A nanobody against a DUF3892 domain-containing protein

A lysine on one of the target's strands lies within reach of several binder side chains, offering a charged tip for polar partners and a hydrocarbon stem for nonpolar ones. The target is a DUF3892 domain-containing protein from Microcystis aeruginosa EAWAG127a, possibly a single domain of it, and the binder is a 114-residue nanobody. Every structure and binding change here is a computational prediction, not an observation.

Target sequence: MQLIEAMATDRARRVTTKYGERTVIDCVRRDNGEKVTVWRGGDDEYSQKHVIRNARLTLTLDNKGKYSLVEDPNLVNLGQPYPLKPCR

Starting nanobody: QVQLQESGGGLVQAGGSLRLSCAASGSDVSGNTVGWYRQAPGKQREFVAISLTGDEIYAGSVKGRFTISRDNAKNTVYLQMNSLEPEDTAVYYCNVWEGSDDYWGQGTQVTVSA

Numbering is sequential along each chain rather than by an antibody scheme. The lysine is target K35, and the binder's CDR3 meets it with N95, W97 and D102. CDR2 lies along target M7, R30 and N54, while framework residues Y37 and F47 meet the stretch around target G33. Every change is made in the binder, and each mutant is compared with the working design, the best so far.

Mutant N95W, scored against the target, shows a predicted loss in affinity. In CDR3, N95 hydrogen bonds to target K35, whereas the tryptophan version has no dependable docking. The indole probably cannot fit where the small amide does, and it lacks the oxygen that accepts the lysine's hydrogen bond. N95 stays.

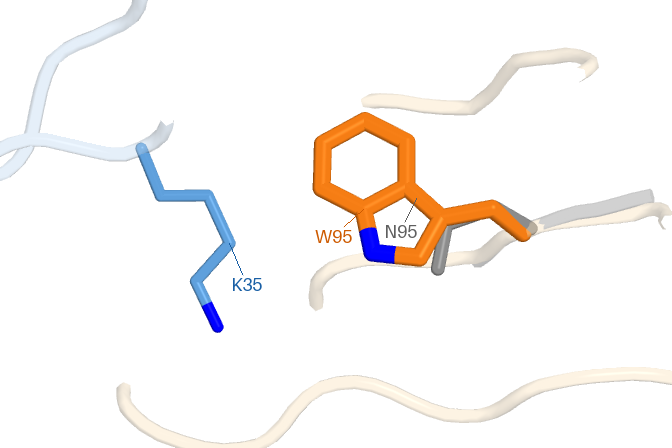
N95W beside target K35, with the old side chain in gray, the new one in orange and target residues in blue. Throughout, dashed lines are the polar contacts of just the one model drawn; the text goes by what most predictions agree on, which may be fewer bonds.

The D102Y form is predicted to perform on a par with the working design. This CDR3 aspartate both rests against target K35 and forms a salt bridge with it, and tyrosine keeps only the packing. Elsewhere, binder L52 reaches target T9 and binder S100 hydrogen bonds to target R13, which may offset the lost charge pair. The change is not kept.

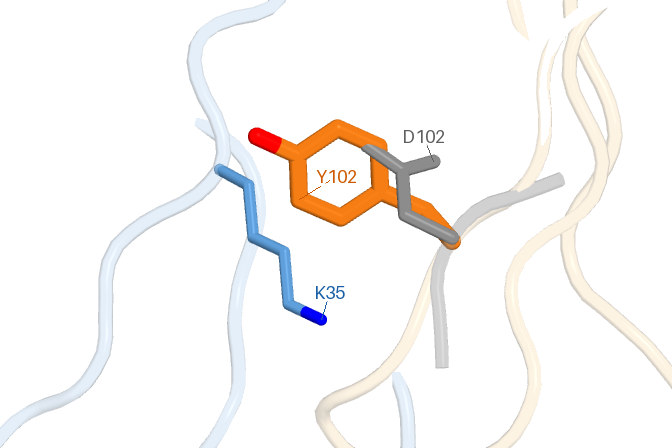
D102Y beside target K35.

The computed binding call for L52Y is a loss. L52 in CDR2 lies against target M7, a natural pairing of flexible, nonpolar side chains. With tyrosine the model cannot place the binder reliably, perhaps because the longer, rigid ring fits this patch poorly. Leucine remains.

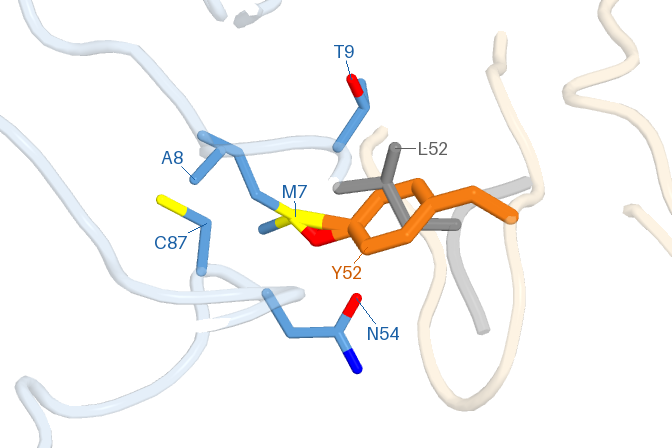
L52Y with target M7, A8, T9, N54 and C87.

Mutant L52S/D55I/S100V gives a predicted drop in affinity. In CDR2 it removes the leucine that meets target M7 and the aspartate that pairs with target R30. In CDR3 it replaces a serine that only grazes target R13 and D26. No clear binding mode emerges, and the blame cannot be divided among the changes. All are discarded.

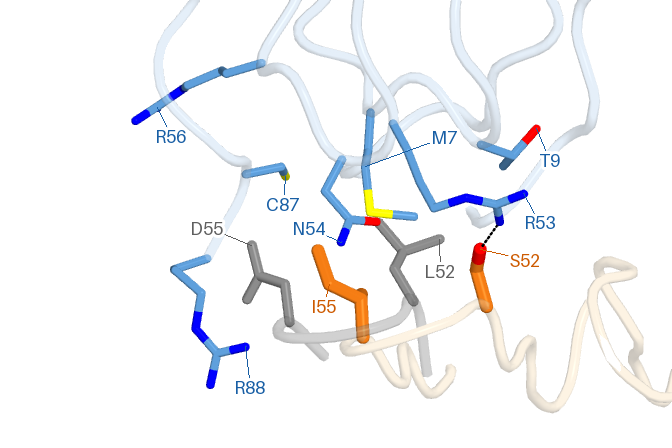
L52S and D55I with nearby target residues, including M7, T9, R53 and N54.

Against the target, L52F/I57R/W97L is expected to do worse than the working design. The original L52 contacts target M7, I57 in CDR2 contacts R30, and W97 covers T9, D26, C27, V28 and K35. The mutant's placement is uncertain. Another ring at 52, a positive charge beside a target arginine and a smaller side chain at 97 are all plausible causes. The working design stands.

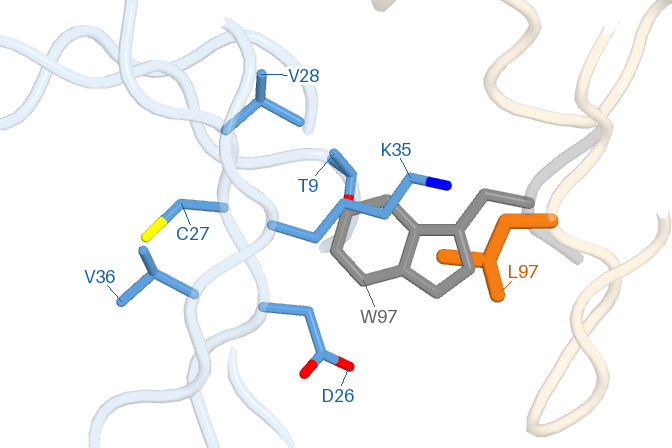
W97L, laid onto the earlier design's pose, with target T9, D26, C27, V28, K35 and V36.

For W97Q, the predicted call is a loss of binding. Changing this CDR3 residue alone is enough to leave the complex without a convincing arrangement. Tryptophan spreads a flat face across the target strands from T9 to K35, and a narrow, polar glutamine probably cannot cover that surface. W97 is retained.

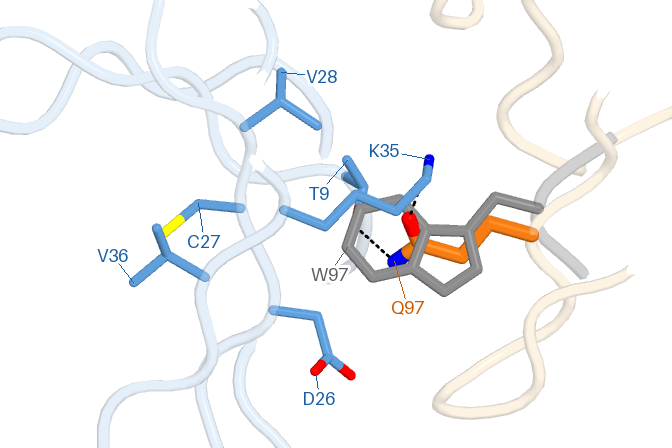
W97Q over target T9, D26, C27, V28, K35 and V36.

Mutant G31Y scores with essentially no change in predicted affinity. The CDR1 glycine only brushes target R53, while the tyrosine version makes a backbone hydrogen bond to it. That bond does not use the ring, so the added bulk seems to contribute little. The change is set aside.

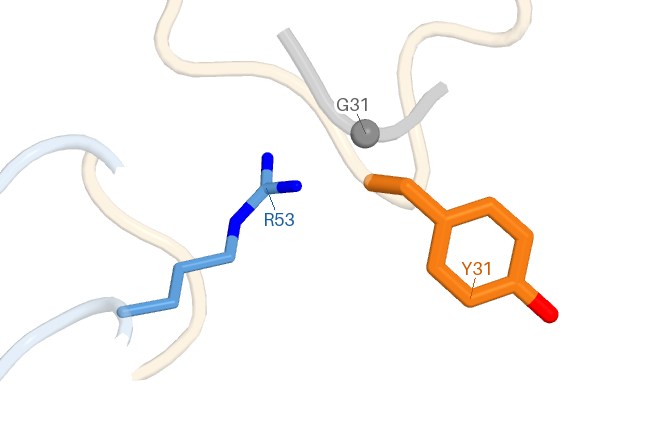
G31Y beside target R53.

The G99R form performs better than the working design in the model. G99 in CDR3 scarcely reaches target D26. Arginine forms a salt bridge with target D10 and lies along target R13, and binder S100 gains a backbone hydrogen bond to D26. Arginines can stack despite their like charges, especially near an acid, and the new contacts apparently outweigh the repulsion. G99R enters the working design.

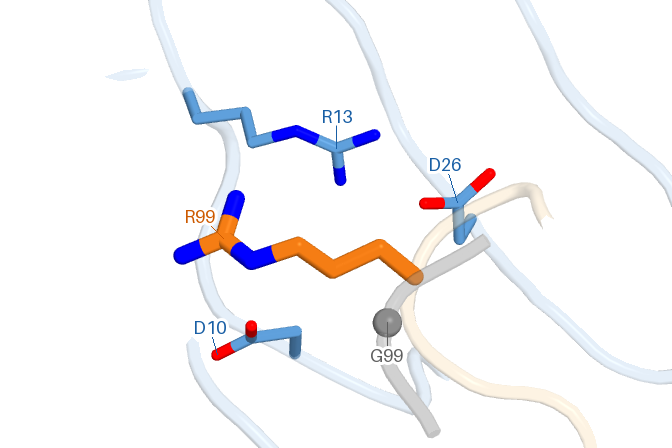
G99R with target D10, R13 and D26.

The binding call for T53V is a predicted gain. This CDR2 position hydrogen bonds to target N54 through its backbone, and that bond survives. Valine swaps threonine's hydroxyl for a methyl and now rests against target R53, whose hydrocarbon stem may suit it. The gain comes even though binder D55 loses its salt bridge with target R30. T53V is carried forward.

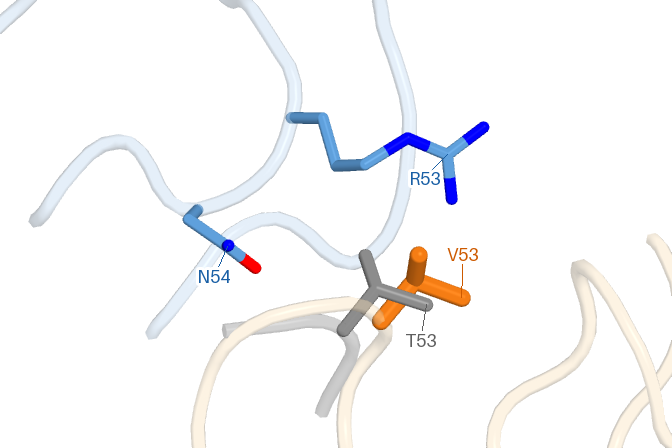
T53V with target R53 and N54.

Mutant E56T/I57L/W97F shows a rise in computed affinity. In CDR2, position 56 has no lasting target contact before or after, and leucine at 57 meets target R30 as isoleucine did. In CDR3, phenylalanine keeps target T9, D26 and K35 but gives up C27, V28 and V36. Binder D102 also stops packing against K35. The shrinking contacts do not explain the gain, and no single change can claim it, but a smaller ring is evidently tolerated at 97. The whole set is kept.

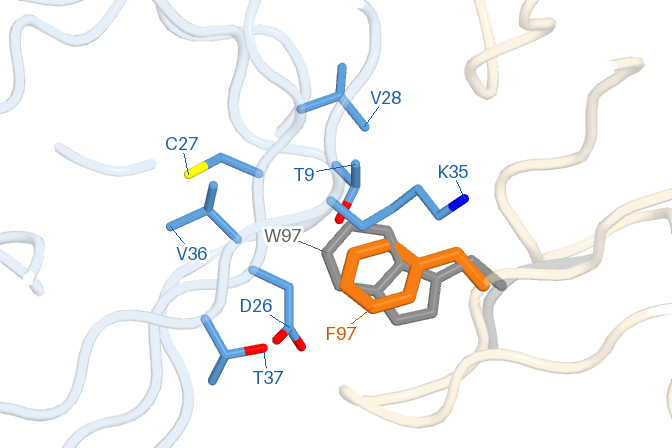
W97F over target T9, D26, C27, V28, K35, V36 and T37.

Against the target, E98W is predicted to be level with the working design. Neither glutamate nor tryptophan at this CDR3 position holds a contact with the target, which may be why such a different side chain matters so little. E98 stays.

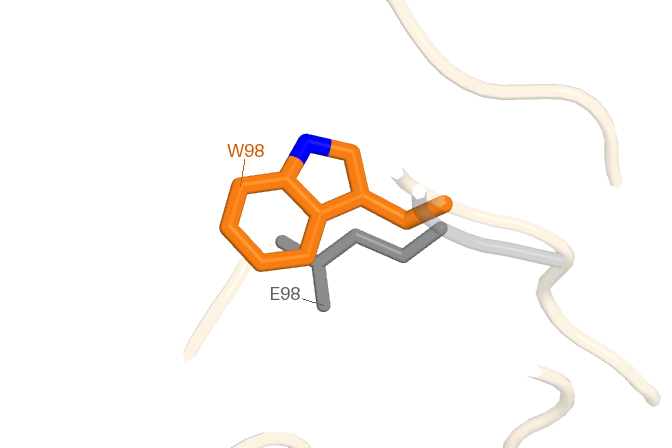
E98W, with no target residue close enough to be drawn.

The modelled call for S100P/D102I is a large loss. By now S100 in CDR3 hydrogen bonds to target R13 and D26, also bonds to D26 through its backbone, and touches T37. D102 supplies the salt bridge to target K35. The mutant has no well-defined docking. Proline lacks both a hydroxyl and a backbone NH, and isoleucine has no charge. The earlier tolerance of D102Y casts suspicion on the proline, but neither change is tested alone. Both are dropped.

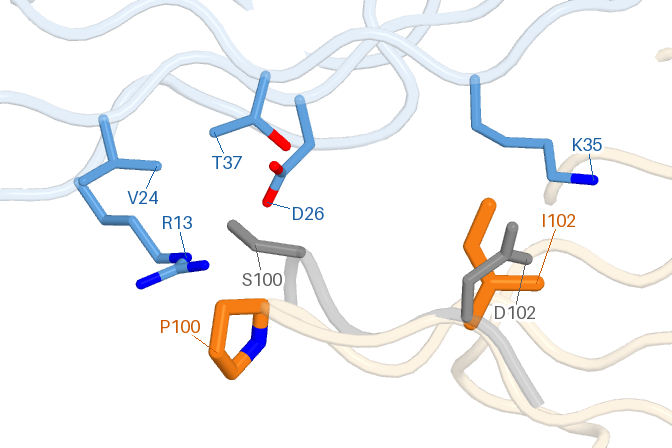
S100P and D102I, laid onto the earlier design's pose, with target R13, V24, D26, K35 and T37.

Mutant F97S registers a predicted loss in affinity. Serine at this CDR3 position hydrogen bonds to target K35 but gives up the ring's packing against T9, D26 and K35. Framework Y37 also loses its packing with that lysine. As with glutamine earlier, a polar side chain seems a poor substitute for an aromatic face. F97 remains.

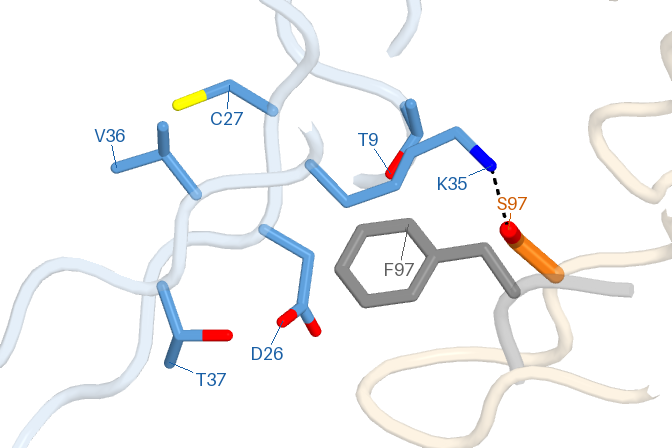
F97S with target T9, D26, C27, K35, V36 and T37.

The V53T/L57I form, which restores the starting residues at these CDR2 positions, is predicted to fall below the working design. Packing against target R53 and R30 persists, but position 53 loses its backbone bond to target N54. Binder D55 and R99 recover salt bridges with target R30 and D10, respectively, and binder F47 touches target D31, yet these do not compensate. The result agrees with the earlier preference for valine, though it does not separate the changes. V53 and L57 stay.

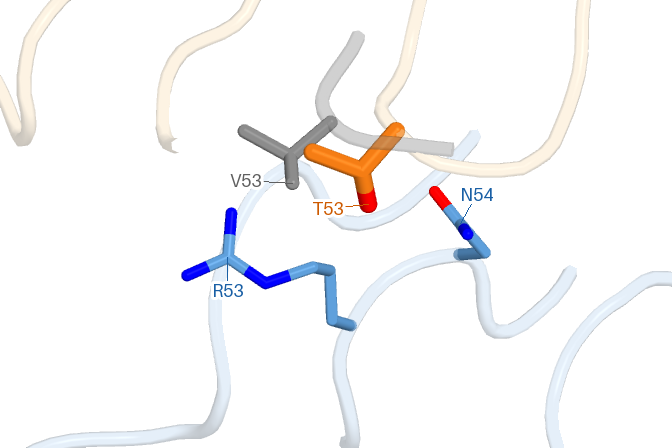
V53T with target R53 and N54.

For G54T/D55Y, the computed binding call is a large loss. Both CDR2 residues sit at the edge of contact, G54 near target N54 and D55 near target M7 and N54. With the larger pair, the model finds no trustworthy complex. The loop may need glycine's backbone freedom, or there may be no room for the added bulk. Neither change is adopted.

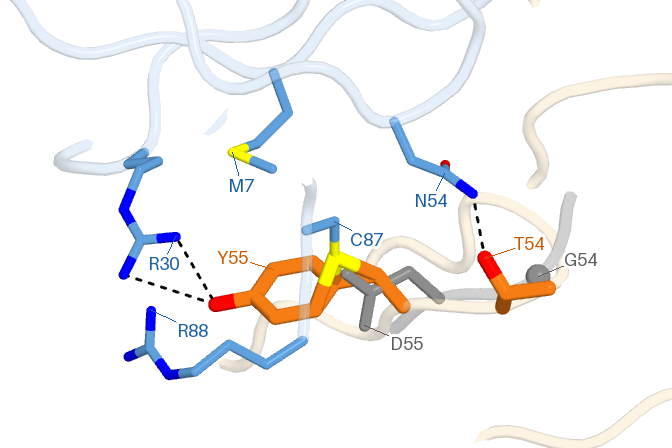
G54T and D55Y with target M7, R30, N54, C87 and R88.

Mutant N32A/V34L comes out with a predicted gain in affinity. These binder CDR1 positions make no persistent target contact in either form, so the contacts offer no explanation. They flank binder T33, which rests on target T9, and an effect on loop shape is possible. Both join the working design.

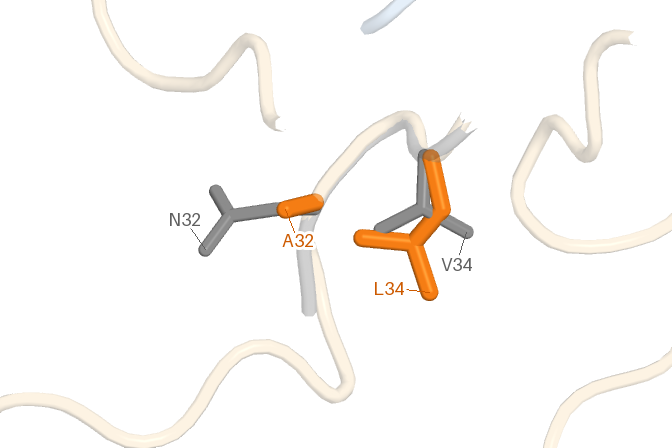
N32A and V34L, with no target residue close enough to be drawn.

Against the target, V29I/E98W is expected to perform about as well as the working design. Position 29 in CDR1 remains out of steady contact, and tryptophan at 98 in CDR3 goes only as far as grazing target D10. Neither appears to add useful surface, and the pair is left out.

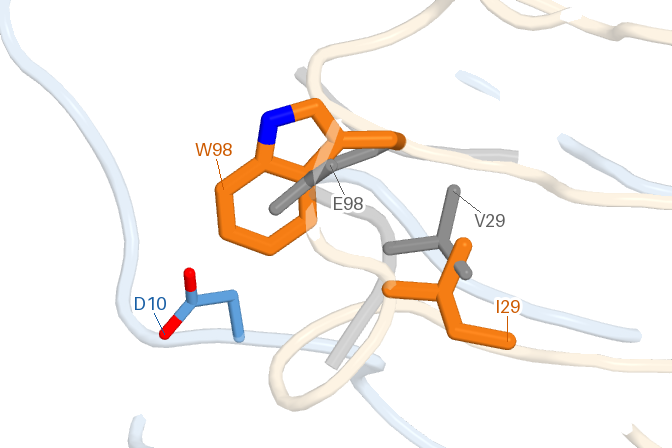
V29I and E98W with target D10.

The predicted binding call for I50L is a loss. Isoleucine in CDR2 sits against target G33, whereas leucine contacts target V28 instead. Glycine leaves its backbone exposed, and isoleucine, which branches closer to its own backbone, may fit that surface more snugly. I50 is retained.

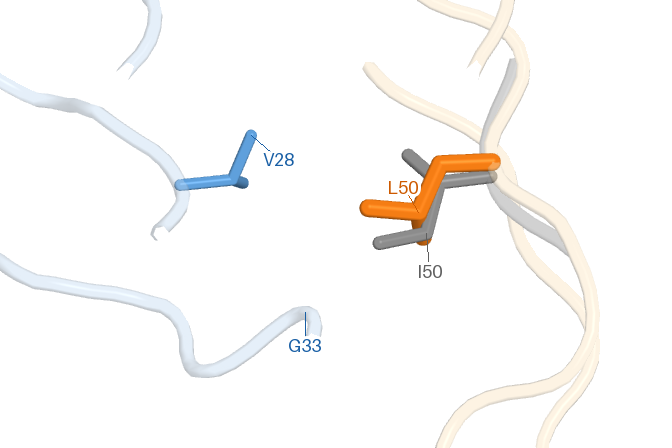
I50L with target V28 and G33.

The best design overall carries N32A/V34L/T53V/E56T/I57L/W97F/G99R. It is predicted to bind far better than the starting nanobody, and its modelled interface is well defined.

Final nanobody: QVQLQESGGGLVQAGGSLRLSCAASGSDVSGATLGWYRQAPGKQREFVAISLVGDTLYAGSVKGRFTISRDNAKNTVYLQMNSLEPEDTAVYYCNVFERSDDYWGQGTQVTVSA

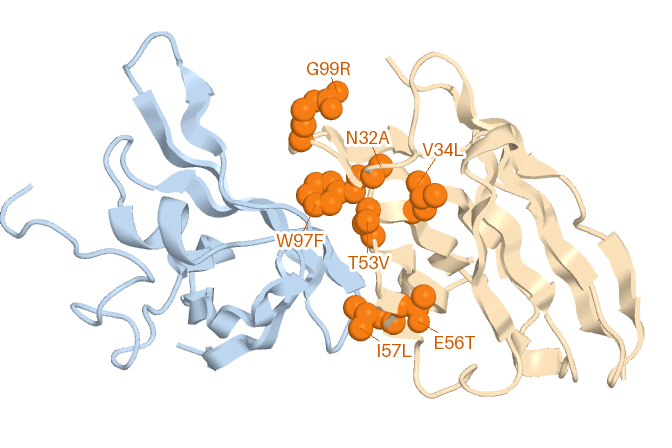
The whole final complex, with the target in pale blue, the binder in pale orange and side chains that differ from the start as orange spheres.

For this target, the predictions favor surrounding K35 with both polar partners and packing. Binder N95 and Y37 supply hydrogen bonds, and an aromatic ring at 97 covers the lysine along with target T9 and D26. D102 adds a salt bridge, although tyrosine is tolerated there in the starting design. Farther along CDR3, they favor arginine at 99 against target R13, with its salt bridge to D10 appearing only in some models, and a serine at 100 that can bond to R13 and D26.

In CDR2 they favor moderately sized aliphatic side chains: I50 against target G33, L52 against M7 and T9, V53 against R53, and leucine or possibly isoleucine at 57 against R30. Binder T33 on target T9 and binder F47 on target N32 and G33 complete the interface, though neither is varied. The CDR1 pair A32 and L34 is favored without direct contact.

The predictions argue against tryptophan at 95, tyrosine at 52, leucine at 50 and polar replacements for the ring at 97. They also disfavor enlarging 54 and 55 together, and proline at 100 combined with isoleucine at 102. Large rings at 31 or 98 bring no predicted benefit, and an extra salt bridge or hydrogen bond does not by itself mark a better design.